The target was a GyrI-like small molecule binding domain-containing protein from Bacteroidota.

Target sequence: MEIKTHHFAQDLTVYCKKAESFPMGVKAAFQYMHSLVEFDPDRMQLGLSKILPDGGMDYWAGSQELREGEFQRHNLETLTVPAGDYQYVSVKGYMENIPSIGEAFTYLLKHVHHKEHPLGIEWYVSMEEVWCMLRLA

Starting nanobody, numbered sequentially along its chain: EVQLVESGGGLVQTGGSLRLSCTASGSSISLYFMGWYRQVPGTQYELVAGIDRKGNPGYEDSVKGRFTISRDNAKNTLYLQMNSLKPEDTGMYYCAGFRGPGGFSSWGQGTQVTVSS

Backbone model:
């Protein structure tokens, strides 16, 4: 796998639906977020995951706000993807090889100098490609 | 890291039952969220059942009421009881374990389930 670098110049505010369970609740969380706004190819679509201190996992389906206030009436939770440097692996064709996302994060966790308990970031850059990302420490 | 091996697949008639097993080694499944995926070759993988570390199950709508996922942490084994099987349930079934960010940490080689009409 080839590790690449991406720089976020500013904090990214991500409007989120927390999955009610992992892994089964993830699909419904994305379906909910997709129902709130019209599709726009410039809108970032994210999966965010975090291992809790007790070993549990939180997962959020996230979306960027392109037009101020478009998520306001839905009273969504927000998460911040902090500005800074990130390393990622690009996974293409993930719909035909689902383990490839988990394999990408396993590789990143081993080879990226990340903080303890990092936020896992899945950036669905297209229908065929996801960037699996961790923040550099 | 956990290694997963699925078993219990086979050929069964419509309305029949099968019980799939997933035996883990290298780590305790108690550390993992577990699930079963299936695939008809050339199609997308479908997560049909999942179970959290506390044993709370969840199911895809198409199998709810017919499939039961369970875990036995003492035997390091995950199960899928499949009842009232339909031809649409035919596929390769994979056991999956999840621990790290972004989803799967491990995936087995699969076991074939074929439901004849």
């Amino acid at each position: 796998m080839e590790i690449k670098t991406h720089h976020f110049a500013q904090d990214l505010t991500v409007y989120c639906k927390k999955a009610e369970s992992f892994p089964m609740g993830v699909k419904a969380a994305f379906q909910y977020m997709h129902s709130l706004v019209e599709f726009d190819p410039d809108r970032m679509q994210l999966g965010l995951s975090k291992i809790l201190p007790d070993g549990g996992m939180d997962y959020w389906a996230g979306s960027q706000e392109l037009r101020e206030g478009e998520f306001q009436r839905h009273n969504l939770e927000t998460l911040t993807v902090p500005a800074g440097d990130y390393q990622y692996v690009s996974v293409k064709g993930y719909m035909e090889n689902i383990p490839s996302i988990g394999e990408a994060f396993t590789y990143l966790l081993k080879h990226v100098h990340h903080k303890e308990h990092p936020l896992g970031i899945e950036w669905y850059v297209s229908m065929e490609e996801v960037w699996c990302m961790l923040r550099l420490a | 890291e956990v290694q997963l091996v699925e078993s219990g697949g086979g050929l069964v008639q419509t309305g029949g039952s099968l019980r799939l097993s997933c035996t883990a080694s290298g780590s305790s499944i108690s550390l993992y969220f577990m699930g079963w995926y299936r695939q008809v070759p050339g199609t997308q993988y479908e997560l049909v059942a999942g179970i959290d570390r506390k044993g709370n199950p969840g199911y895809e709508d198409s199998v709810k009421g017919r499939f039961t996922i369970s875990r036995d942490n003492a035997k390091n084994t995950l199960y899928l009881q499949m009842n009232s099987l339909k031809p649409e349930d035919t596929g390769m079934y994979y056991c999956a374990g999840f621990r790290g960010p972004g989803g799967f940490s491990s995936w087995g080689q699969g076991t074939q389930v074929t439901v004849s009409s």

All structures and binding outcomes described here were computed predictions rather than experimental measurements.

The first mutant of the nanobody combined F33P in CDR1 with G58L in CDR2. Phe33 had packed against the target's Phe22, Gly56 and Met57, while Gly58 only grazed its Met24. The modelled interface deteriorated, and no reliable binding pose emerged. Proline removes both the aromatic ring and a backbone NH, which may have mattered, although the leucine could also have been responsible.

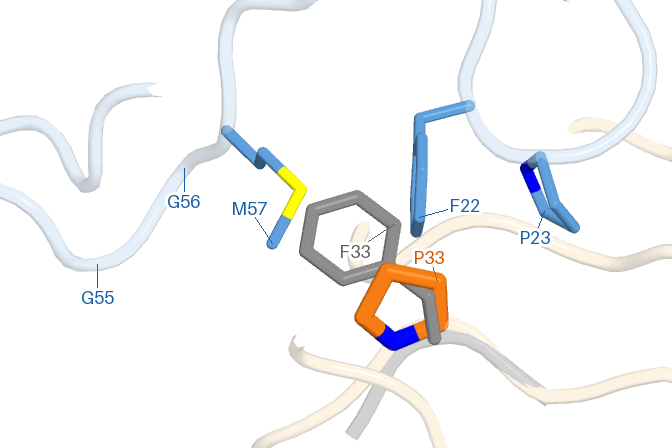
F33P, laid onto the baseline pose near target Phe22, Gly56 and Met57, with the old side chain gray, the new one orange and target residues blue. Here and below, any dashes link polar atoms that lie close in one sampled model; some don't hold up in repeat predictions, and the text doesn't count them.

F33Q changed the same aromatic residue, this time with G102L in CDR3, where the glycine backbone had hydrogen-bonded to target Ser49. This mutant was inferior by the score and could not be placed with confidence. Glutamine probably offered a poorer packing surface than a ring, and leucine may have crowded the close backbone approach.

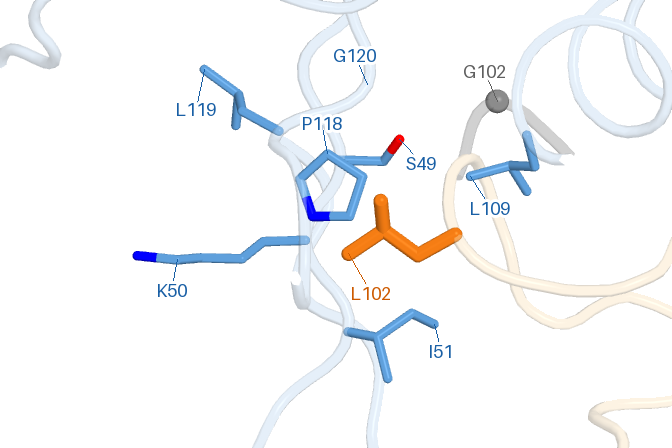
G102L, laid onto the baseline pose near target Ser49, Ile51 and Gly120.

M34V altered a CDR1 residue with no steady target contact. Its partner, R53V in CDR2, replaced an arginine that lay against target Gly55 and hydrogen-bonded to its backbone. The pair was expected to reduce affinity. The pose was uncertain, but a valine side chain could not have supplied that bond.

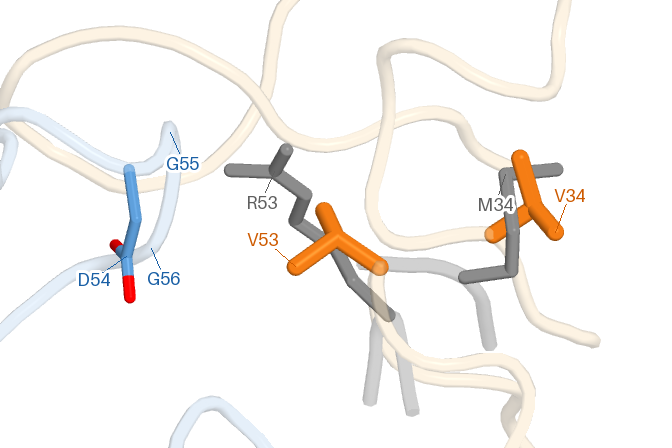
R53V and M34V, with target Asp54, Gly55 and Gly56.

G102N and F104R, both in CDR3, replaced the glycine bonded to target Ser49 and a phenylalanine resting on target Ile98. The modelled interface deteriorated sharply, leaving no dependable pose. Putting a charge against a hydrophobic patch was one plausible cost, and losing glycine's backbone freedom another.

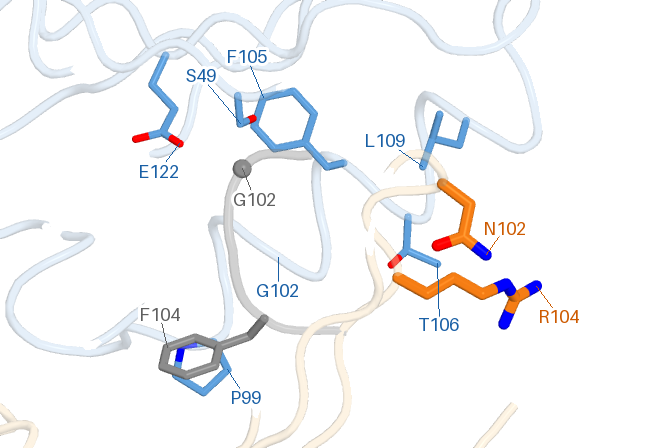
F104R and G102N, laid onto the baseline pose near target Ser49, Pro99 and Phe105.

R53K exchanged the arginine on target Gly55 for another cation, while G100M added a side chain to a CDR3 glycine that barely reached target Ile51 and Met57. The mutant was far inferior by the score, with no trustworthy pose. Keeping the positive charge was not enough in this combination, perhaps because lysine bonds with a different geometry or because methionine disturbed the loop.

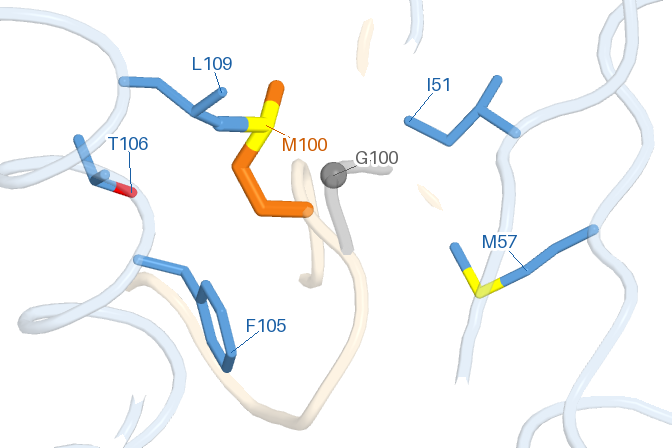
G100M, with target Ile51, Met57 and Leu109.

G100I and G103R replaced two CDR3 glycines, the first skimming target Ile51 and Met57, the second target Phe22 and Gly102. Together they were expected to reduce affinity greatly. No convincing pose was found. Glycine can adopt backbone angles that other residues resist, so the loop may have lost a shape it needed.

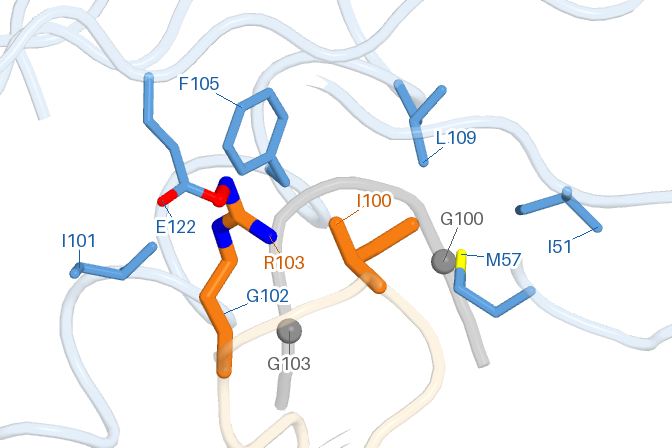
G103R and G100I, with target Ile51, Met57, Gly102 and Phe105.

Y59H changed a CDR2 tyrosine in marginal contact with target Met24, and G100F put a ring on the glycine near target Ile51 and Met57. The modelled interface deteriorated and the pose was unresolved. Despite its hydrophobic neighbours, nanobody position 100 was possibly a turning point in the loop more than a pocket to fill.

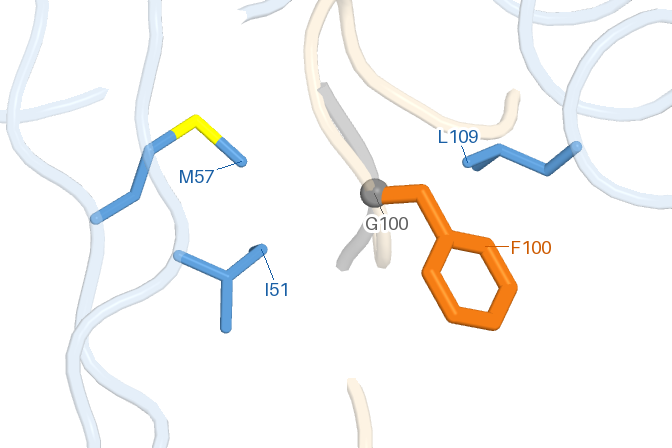
G100F, with target Ile51, Met57 and Leu109.

R53S shortened the side chain bonded to target Gly55, and G100E brought an acid to the glycine beside target Ile51 and Met57. The result was inferior by the score, again without a credible pose. Serine probably lacked arginine's reach, and a carboxylate would have been poorly suited to such nonpolar surroundings.

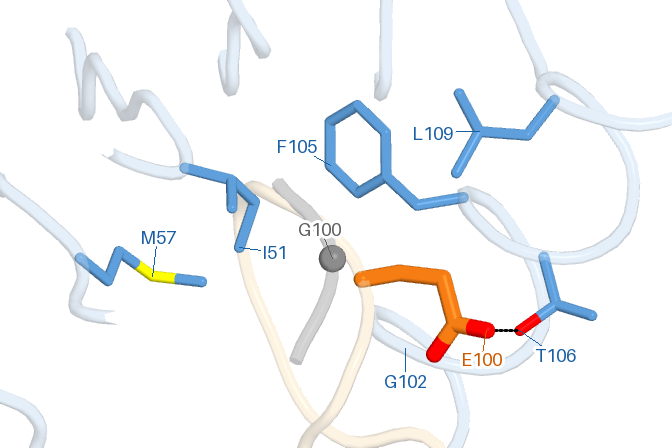
G100E, with target Ile51, Met57 and Phe105.

Y59M replaced the tyrosine at the edge of target Met24, and G102W the glycine bonded to target Ser49. These substitutions were expected to reduce affinity. The pose remained doubtful, though the bulk of tryptophan at a site of backbone contact seemed the likelier cause.

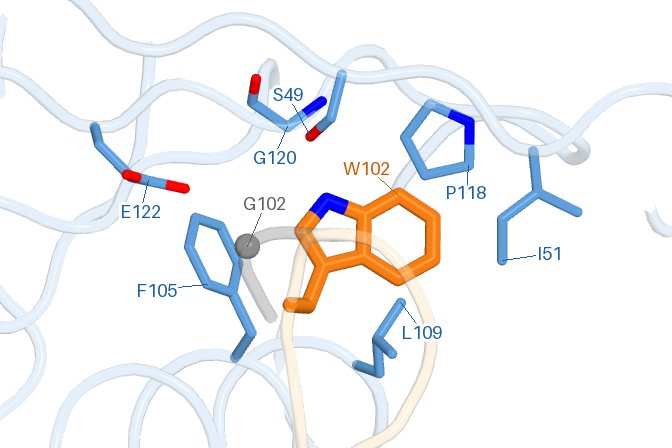
G102W, with target Ser49, Ile51, Phe105 and Gly120.

I29L changed a CDR1 residue with no lasting target contact, while F98A removed a CDR3 ring that had packed on target Phe22 and Pro23. The modelled interface improved greatly, and this mutant became the baseline. Leu29 still made no steady contact, and Ala98 retained the one with Phe22. Nanobody Phe104 exchanged target Ile98 for Pro23, and nanobody Ser105 came to rest on target Gly102. The smaller residue may have let CDR3 settle more comfortably, but an indirect contribution from Leu29 could not be excluded.

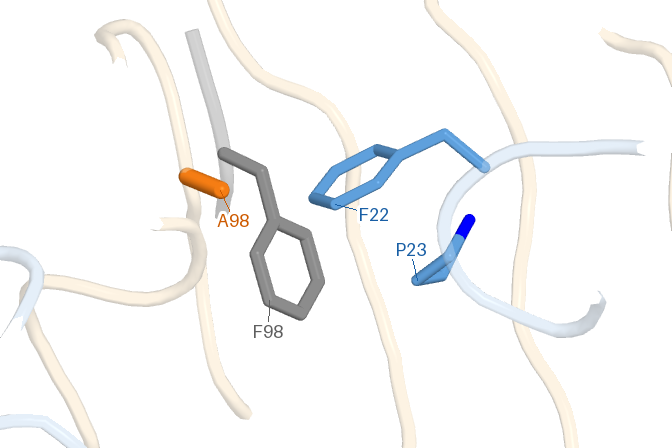
F98A, with target Phe22 and Pro23.

On this new baseline, F33H replaced the ring lying on target Phe22, Gly56 and Met57, and P101V replaced a CDR3 proline packed on target Phe105 and Leu109. The pair was expected to enhance affinity substantially, and both were carried forward. His33 kept all three packing partners and added a hydrogen bond to the backbone of target Gly55. Val101 gave up Leu109 but packed on target Ser49, Lys50, Ile51, Phe105 and Gly120, while nanobody Phe104 regained target Ile98. Unlike proline or glutamine, histidine preserved a flat aromatic face, and valine appeared to fit more closely against the target's strands. Their separate contributions were not resolved.

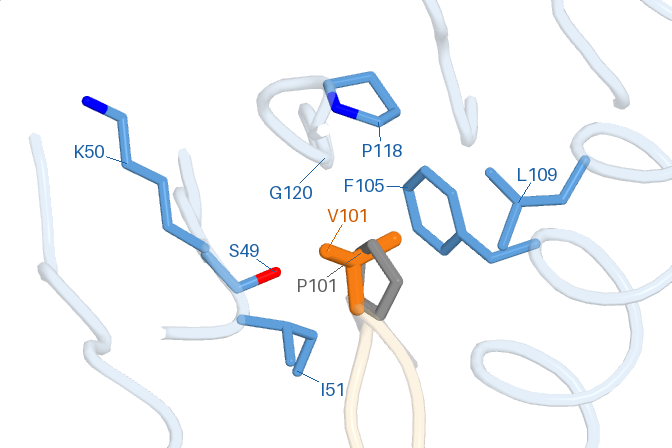
P101V, with target Ser49, Lys50, Ile51, Phe105 and Gly120.

G100N and G102H altered the glycines flanking Val101, one lightly touching target Ile51 and Met57, the other bonded to target Ser49. The mutant was far inferior to the baseline by the score. Asn100 only brushed target Ile51 and Leu109, whereas His102 hydrogen-bonded to Ser49 and packed on it and on target Ile51, Phe105 and Gly120. However, nanobody His33 lost target Met57, Ala98 lost Phe22, and Val101 lost Ser49. The new ring seemed to compete for the surface that valine occupied, so its contacts may have come at the expense of the wider fit.

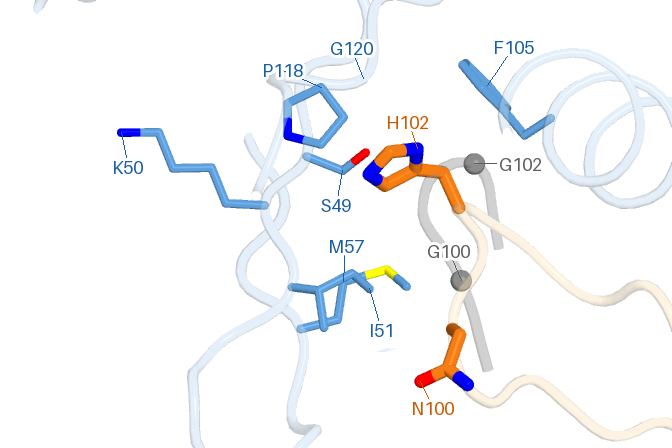
G102H and G100N, with target Ser49, Ile51, Phe105 and Gly120.

Y59F removed the hydroxyl from the tyrosine bordering target Met24, and G100L enlarged the glycine near target Ile51 and Met57. The modelled interface deteriorated markedly. Phe59 still barely met Met24. Leu100 packed on target Thr106 and Leu109, but nanobody Phe104 lost target Ile98. As with the other replacements of Gly100, a distorted loop was a plausible explanation.

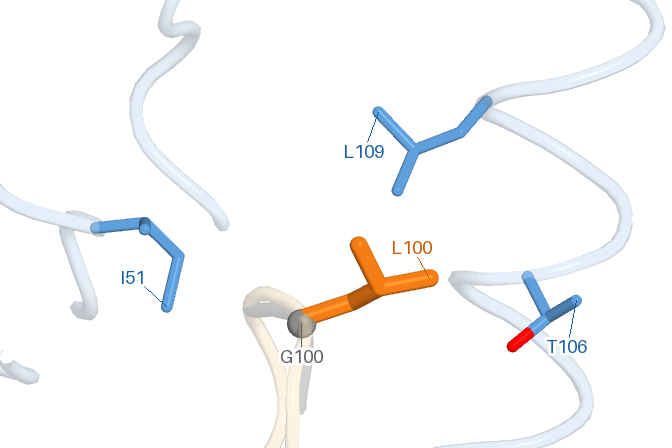
G100L, with target Ile51, Thr106 and Leu109.

R53L replaced the arginine, which in the current baseline packed on target Gly55 and hydrogen-bonded to the backbone of target Asp54. F104M replaced a residue that packed on target Pro23 and Ile98 and shared a backbone hydrogen bond with target Gly102. The combination was expected to reduce affinity. Leu53 kept only the Gly55 contact and Met104 only the Pro23 contact. Nanobody Tyr37 also lost target Ile98, and the salt bridge from nanobody Lys54 to target Asp54 disappeared. His33 gained a bond to the backbone of target Met57, Tyr45 reached target Pro99, and Val101 reached target Leu109, but these apparently did not offset the weakened polar anchor and hydrophobic patch.

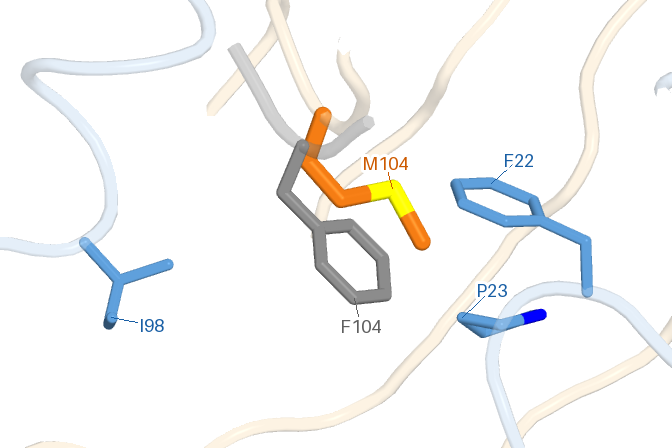
F104M, with target Phe22, Pro23 and Ile98.

M34F in CDR1 and G50F in CDR2 introduced rings at residues that had scarcely touched target Pro23 and, for Gly50, Met24. The mutant was far inferior by the score and had no reliable pose. Crowding at the interface or within the nanobody was possible, but no contacts were available to explain the result.

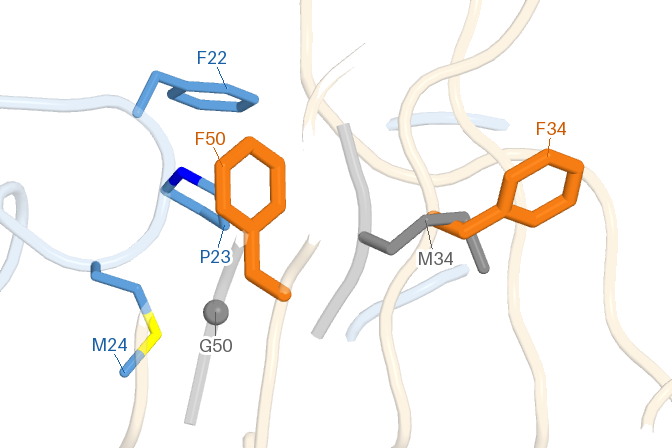
G50F and M34F, with target Phe22, Pro23 and Met24.

The best design overall carried I29L, F33H, F98A and P101V. It was far superior to the starting nanobody by the score, and its interface was predicted with confidence.

Final sequence: EVQLVESGGGLVQTGGSLRLSCTASGSSLSLYHMGWYRQVPGTQYELVAGIDRKGNPGYEDSVKGRFTISRDNAKNTLYLQMNSLKPEDTGMYYCAGARGVGGFSSWGQGTQVTVSS

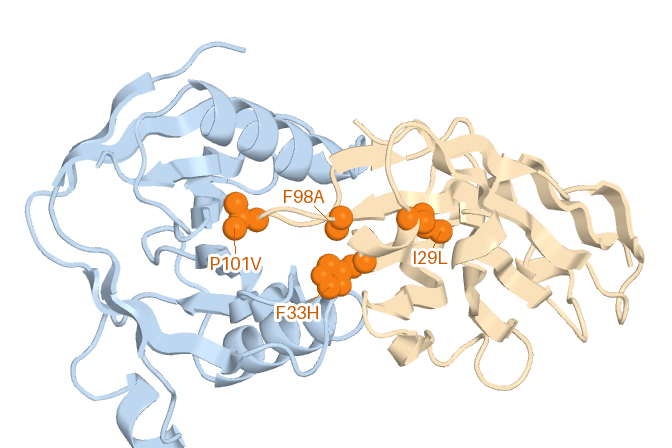
The final complex, with the target pale blue, the nanobody pale orange and the side chains that differ from the start as orange spheres.

Against this target, the predictions favored a compact CDR3: small Ala98 beside target Phe22, branched Val101 against target Ser49 to Ile51, Phe105 and Gly120, and Gly102 offering its backbone to Ser49. Aromatic side chains suited the surface around target Ile98, covered by nanobody Phe104 and the framework residues Tyr37, Tyr45 and Trp107, while framework Leu47 lay on target Pro23 and Met24. The target's loop and strand from Asp54 to Met57 were best met by a ring that could also hydrogen-bond, His33, together with Arg53 for backbone bonding and Lys54 for a salt bridge.

The predictions disfavored side chains at nanobody Gly100 and Gly102, even ones that made new contacts, as well as replacement of Arg53 or Phe104, loss of the ring at position 33, and added bulk at positions 34 and 50. Because substitutions were always tested in pairs, these preferences remained inferences, firmest where several different replacements pointed the same way.